Engineer: The site on this glyoxalase from Actinomycetes mixes hydrophobic strand residues with glycine-containing loops, backbone polar groups and a few charges. How does a minibinder cover the greasy parts while satisfying the polar ones?

The target sequence is: MAITGISHVALTVTDLDRSAAWYAQVLGWTEINRGRDATDVAVGLLPGGLPIVLRRHDITRAESFEESRPGLDHLSFQVASTDDLSQLTKTLTDVGATFTPAQEFEYGWILPFRDPDNIALEAQLPNY

The starting binder, 67 residues long, is: QKVRTKYTEYDNGGTPKIVRADEWGVLEFTDKKGTFYYLLVFSKNGVFRSIRRISKKEYDKYLKELQ

The predicted pose of the binder on its target:
């Protein structure tokens, strides 16, 4: 028995319209479907095909993500070039997002940034 | 056979095409990095339940089942 990959990632957000627009603008997220059952939910695809689900719960225990709380520390996305990092930096600046300028390490470039709920995200350009 | 087909096009760099029955369907998505295929499950009200990536061969098989 073996896991063969990640089918999708679901992120809790506090404002579905805001987050859908933000993910579309910043990460090129293409919304596929939206609706409501027990929660408000939108599913979409990143460039390269990873499904990301955005879900808003009626009752939220926290107003903001915190990586020091057990659970998700961060998500890292791979990019293809330094031009991708430059374009992401411009977009993050334009939307007023929190980010650290891309920095080079031995294993590649890292650009950490936050979504509207402070979810810790990262763009990585590996050098190998 | 209880099949509903939905077709969606976008102008912004991705081209998703969804074909579905009431509670499940398949999606073809094309962007700069390639063409990707998925199986989706929905509620009766058309609300997303689940998604997983599938091969082109699986997509072609499921597409025939929906049509």
């Amino acid at each position: 028995m073996a896991i063969t990959g990640i089918s999708h990632v679901a992120l809790t957000v506090t404002d579905l319209d805001r987050s859908a627009a933000w993910y579309a603008q910043v990460l090129g997220w293409t919304e596929i479907n939206r609706g409501r059952d027990a929660t408000d939910v939108a599913v979409g695809l990143l460039p390269g095909g990873l499904p990301i689900v955005l879900r808003r719960h009626d009752i939220t225990r926290a107003e903001s993500f915190e990586e020091s709380r057990p659970g998700l520390d961060h998500l890292s996305f791979q990019v293809a070039s330094t031009d991708d990092l430059s374009q992401l930096t411009k977009t993050l600046t334009d939307v007023g997002a929190t980010f650290t300028p891309a920095q080079e390490f031995e294993y590649g470039w890292i650009l950490p940034f936050r979504d509207p709920d402070n979810i810790a995200l990262e763009a990585q350009l590996p050098n190998y | 056979q209880k099949v509903r087909t939905k077709y969606t096009e976008y102008d912004n760099g991705g081209t998703p095409k969804i074909v579905r029955a009431d509670e499940w369907g398949v999606l073809e998505f094309t962007d700069k990095k390639g063409t990707f295929y998925y199986l989706l499950v929905f509620s009766k009200n058309g609300v997303f339940r689940s998604i997983r990536r599938i091969s082109k061969k699986e997509y072609d098989k499921y597409l025939k089942e929906l049509q």

Analyst: All structures and binding effects here come from computer prediction, not from laboratory measurement. Each variant is built on, and compared with, the best design so far, called the reference.

Engineer: In the binder's second strand, P16 only grazes target I32. What does P16A do?

Analyst: The calculation strongly favors it, and it becomes the reference. Alanine also only grazes I32, so contacts don't explain the gain. It plausibly suits the strand better, since proline lacks a backbone NH and restricts backbone geometry.

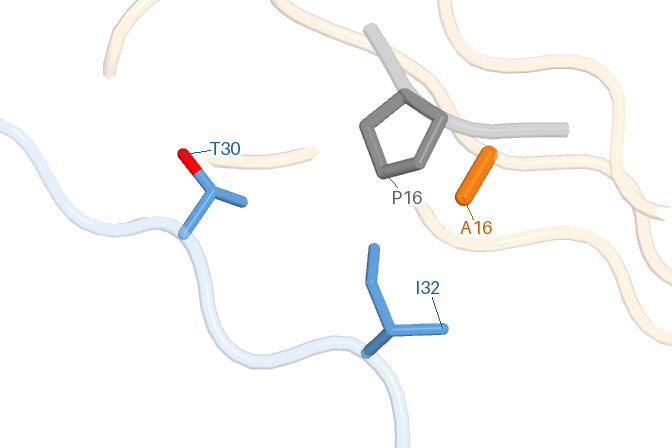
P16A beside target T30 and I32, with the old side chain gray, the new one orange and target residues blue. Here and below, any dashes link polar atoms that lie close in one sampled model; a bond that most other predictions lack is treated as absent in the text.

Engineer: Binder I51, in the fifth strand, makes a backbone hydrogen bond to target H8 and rests against H8, V43 and P51. What about I51V?

Analyst: That edit is disfavored, so isoleucine stays. Valine keeps the H8 and P51 contacts but no longer reaches V43. One carbon shorter, it probably fills this hydrophobic patch less well.

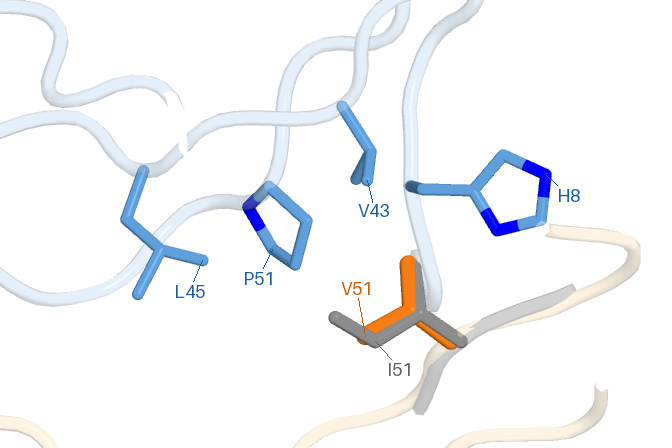
I51V with target H8, V43, L45 and P51.

Engineer: Binder D31, in the third strand, bonds to the backbone of target G48 in the starting design, but in the reference it just brushes P47. And D31S?

Analyst: The calculation favors serine, which is carried forward. It sits against target P47 and hydrogen-bonds to its backbone. A small hydroxyl likely suits this loop because it can donate a hydrogen bond, which charged aspartate cannot.

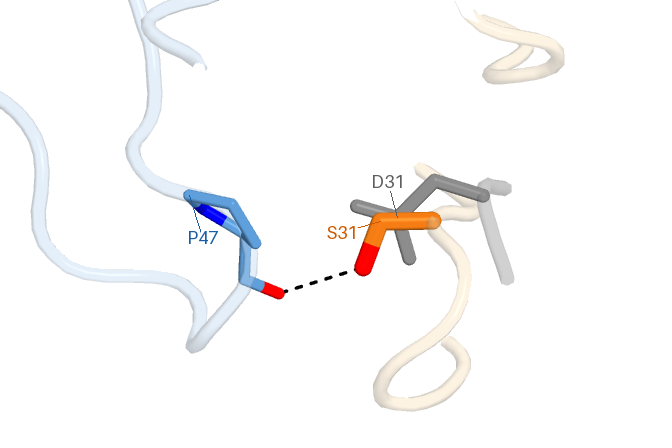
D31S beside target P47.

Engineer: With binder S31 now touching and bonding to target P47, how does S31F fare?

Analyst: It is disfavored. Phenylalanine still meets P47 but loses the hydrogen bond, and binder K33 loses contact with target P47 and G48. The ring apparently cannot make up for the hydroxyl.

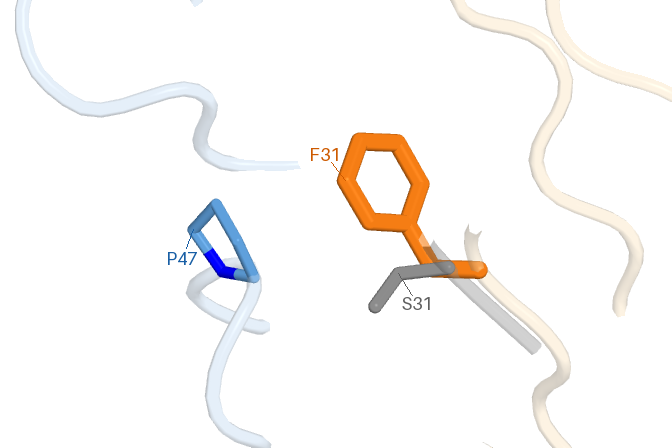
S31F beside target P47.

Engineer: That binder loop residue, K33, lies against target P47 and G48. What happens with K33I?

Analyst: The calculation has no real preference, so lysine stays. Isoleucine touches both residues too, suggesting that this contact doesn't need a positive charge.

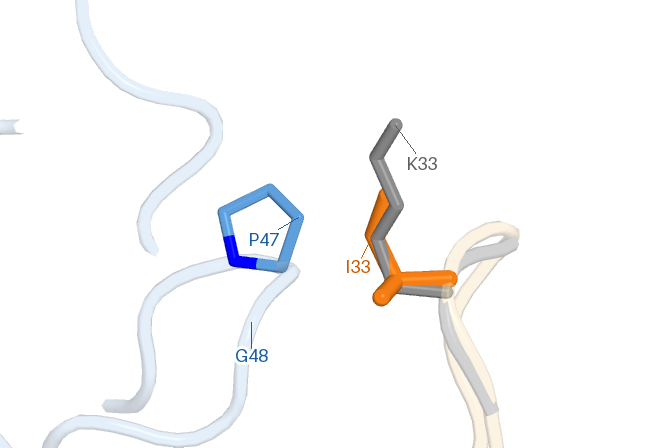
K33I with target P47 and G48.

Engineer: Binder I51 still contacts target H8, V43 and P51. How does I51V compare now that the reference carries S31?

Analyst: Again the calculation disfavors it. The V43 contact disappears as before, so the cost of the shorter side chain seems independent of the edit at binder position 31.

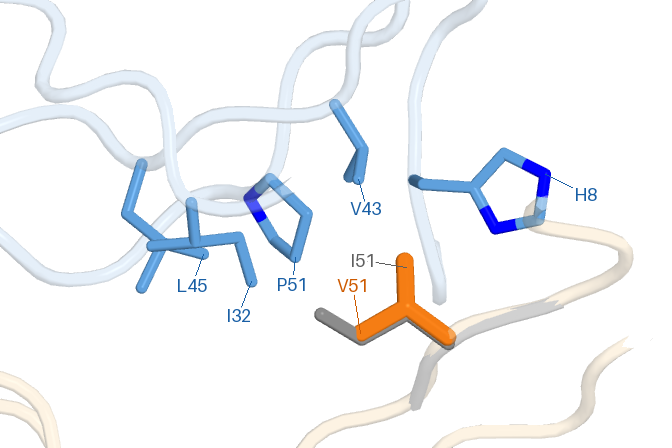
I51V with target H8, I32, V43, L45 and P51.

Engineer: Take F29Y+F48V. Binder F29, in the third strand, covers target T30 and L45. Binder F48, in a loop, covers target V43 and V53 and makes a backbone hydrogen bond to N33.

Analyst: The pair comes out about level and is not kept. Tyrosine preserves the packing and adds a hydrogen bond to T30. Valine keeps the backbone bond and V43 but trades V53 for packing against N33, while binder R49 gains contact with target D37. Both edits could be neutral, or they could offset each other.

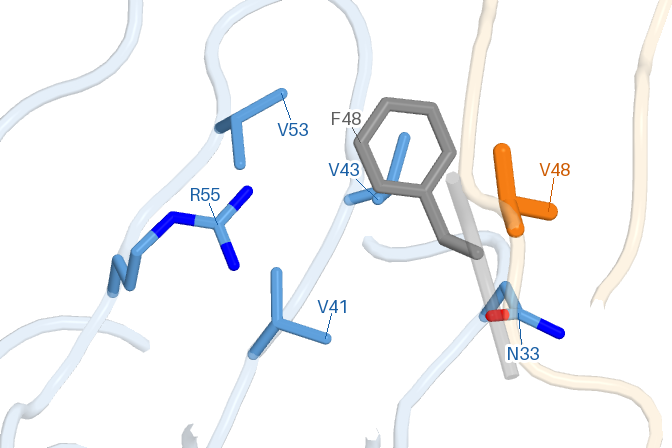
F48V with target N33, V41, V43, V53 and R55.

Engineer: Back at binder K33, next to target P47 and G48, what does K33N change?

Analyst: It is neither favored nor disfavored, and the reference stands. Asparagine touches only P47, so this residue's G48 contact appears dispensable.

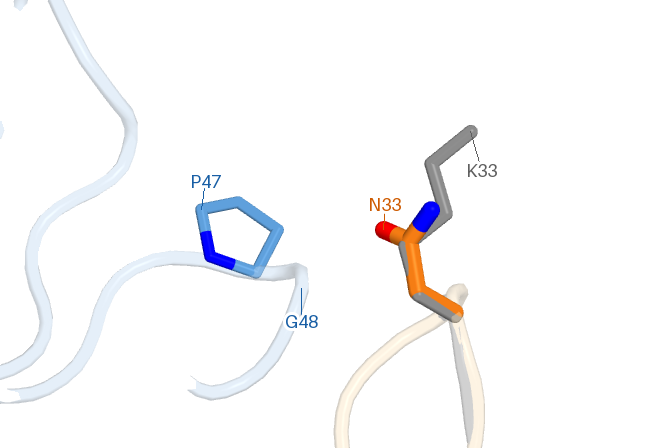
K33N with target P47 and G48.

Engineer: What if F29I replaces the binder's ring over target T30 and L45?

Analyst: The calculation strongly disfavors that. Isoleucine keeps L45 but loses T30. Binder N12 also loses its hydrogen bond to T30, and binder S31 loses its hold on target P47, although binder F48 picks up target V41. Since tyrosine preserves the packing, a broad aromatic ring probably spans this surface and helps seat its neighbors.

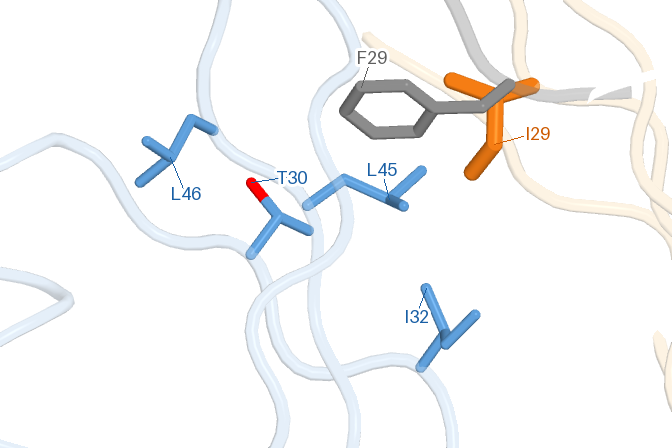
F29I with target T30, I32, L45 and L46.

Engineer: Consider V47L+R52S. The binder's loop residue V47 leans on target G35 and R36, and its fifth-strand R52 hardly reaches target S7.

Analyst: The predicted result is essentially unchanged, so neither edit is adopted. Leucine adds target D37 and V41, while serine stays marginal. Binder F48 shifts from target V53 to I32 and N33, binder Y10 loses its bond to the target E31 backbone, and binder K33 leaves target G48. Gains and losses may cancel.

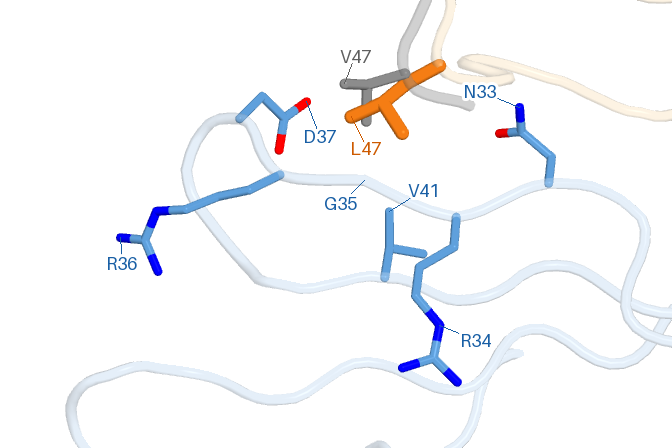
V47L with target N33, G35, R36, D37 and V41.

Engineer: And V47W, at that same contact with target G35 and R36?

Analyst: Tryptophan is disfavored. It adds target D37, but the backbone hydrogen bond from binder F48 to target N33 is lost. Its bulk may push the binder loop out of position.

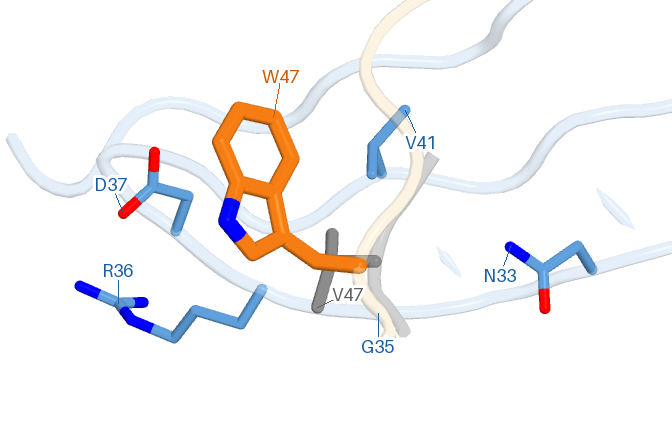
V47W with target N33, G35, R36, D37 and V41.

Engineer: I51N puts an amide where the binder's isoleucine meets target H8, V43 and P51. How does that rank?

Analyst: It is heavily disfavored by the calculation. Asparagine hydrogen-bonds to target H8 and the S7 backbone, but the hydrophobic packing goes, and binder Y38 stops packing against target G49 and P51. New polar bonds seem a poor exchange for covering this patch.

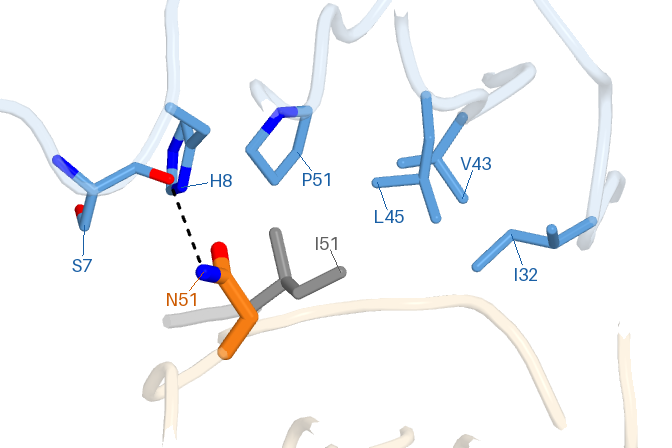
I51N with target S7, H8, V43 and P51.

Engineer: Binder V47 touches target G35 and R36, with D37 nearby. What about V47R?

Analyst: The calculation disfavors it. Arginine bonds to the R36 backbone and lies along R36 and D37, but leaves G35. As with tryptophan, binder F48 loses its backbone bond to target N33, which suggests that very large side chains disturb this loop.

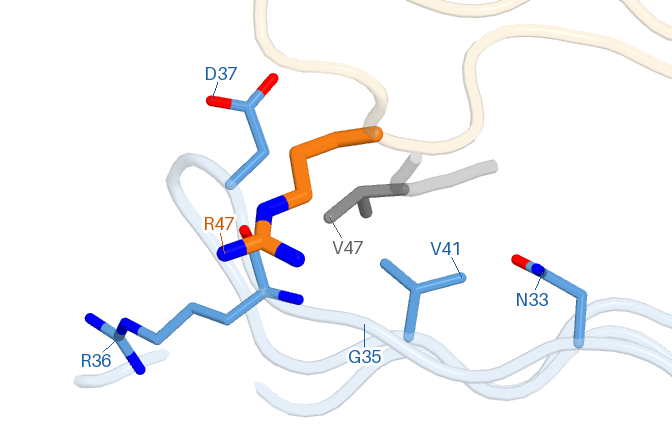
V47R with target N33, G35, R36, D37 and V41.

Engineer: How does S31V fare, where the binder's serine bonds to the target P47 backbone?

Analyst: It is disfavored by a wide margin. Valine makes no such bond and scarcely meets P47. Binder K33 loses target P47 and G48, and binder Y38 loses its packing against G49. Elsewhere, binder N45 gains a bond to target D37 and binder F48 reaches target V41. A branched side chain without a hydroxyl probably unseats the binder from the P47 loop.

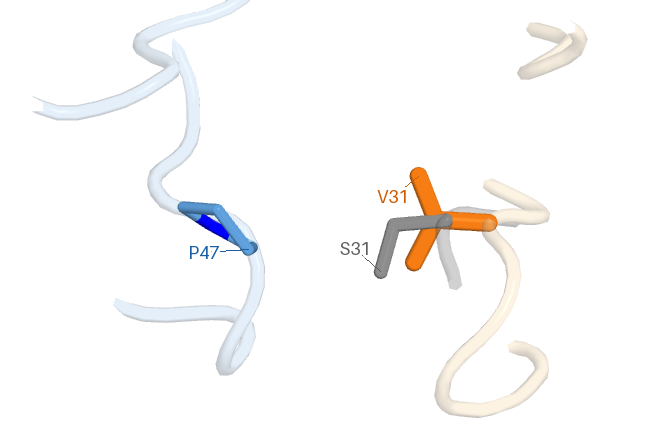
S31V beside target P47.

Engineer: In the binder's fifth strand, S50 makes only glancing contact with target H8. What does S50D do?

Analyst: The calculation is indifferent, and serine stays. Aspartate is equally peripheral, so its charge probably has little to act on.

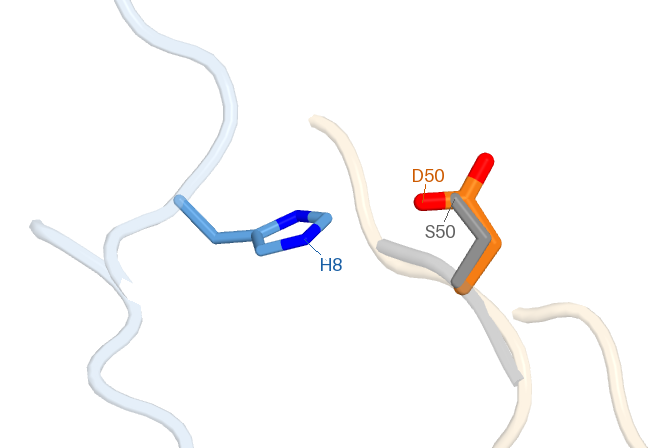
S50D beside target H8.

Engineer: What about G14A+L40I? Binder G14, in the second strand, has no consistent target contact, and binder L40, in the fourth, just skims target I32.

Analyst: The pair is favored and becomes the reference. Alanine brushes target T30, while isoleucine has no lasting target contact. Binder F42 gains packing against target N33, and binder I51 loses target V43, so that particular contact is not essential. The edits may steady the binder's sheet, as glycine is flexible and isoleucine suits strands, but neither can be credited alone.

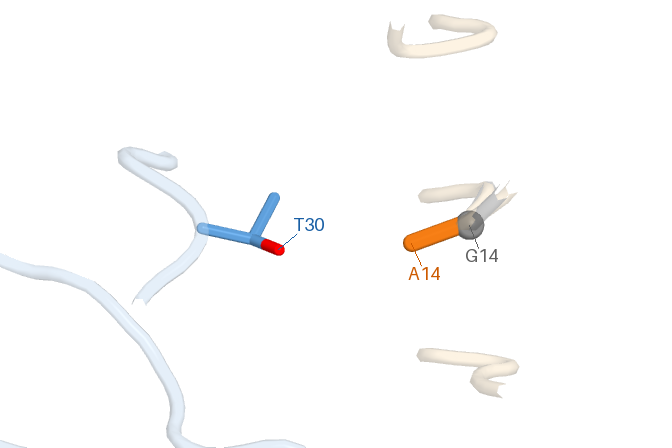
G14A beside target T30.

Engineer: Which design ranks highest overall?

Analyst: The one carrying G14A+P16A+D31S+L40I. The calculation strongly favors it over the start and predicts its interface with confidence.

Its sequence is: QKVRTKYTEYDNGATAKIVRADEWGVLEFTSKKGTFYYLIVFSKNGVFRSIRRISKKEYDKYLKELQ

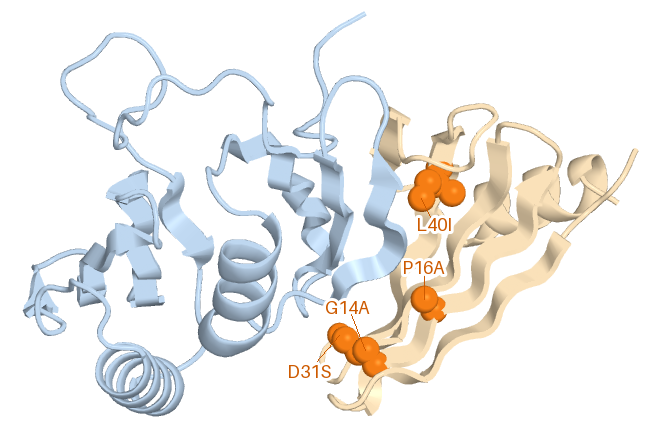
The final complex, with the target pale blue, the binder pale orange and side chains that differ from the start as orange spheres.

Engineer: So what does this target want from a binder?

Analyst: The predictions favor hydrophobic cover bordered by hydrogen bonds, many involving backbone. At binder position 29 they prefer an aromatic ring over target T30, I32 and L45. At 51 they prefer isoleucine against target H8 and P51, and at 31 a small hydroxyl bonding to the target P47 backbone. A moderate aliphatic residue at binder 47 preserves the backbone bond from binder F48 to target N33.

The modelled interface also rests on binder Y10, F36, Y38 and F42, and on a salt bridge from binder R49 to target D37, though no variant edits those positions. Binder positions 33 and 50 tolerate the substitutions tried. In the supporting strands, the predictions favor alanine over proline at 16, and A14 together with I40.

They argue against losing the ring at binder 29, shortening 51 or making it polar, putting aspartate or a hydrophobic group at 31, and placing tryptophan or arginine at 47, even when such an edit adds contacts of its own.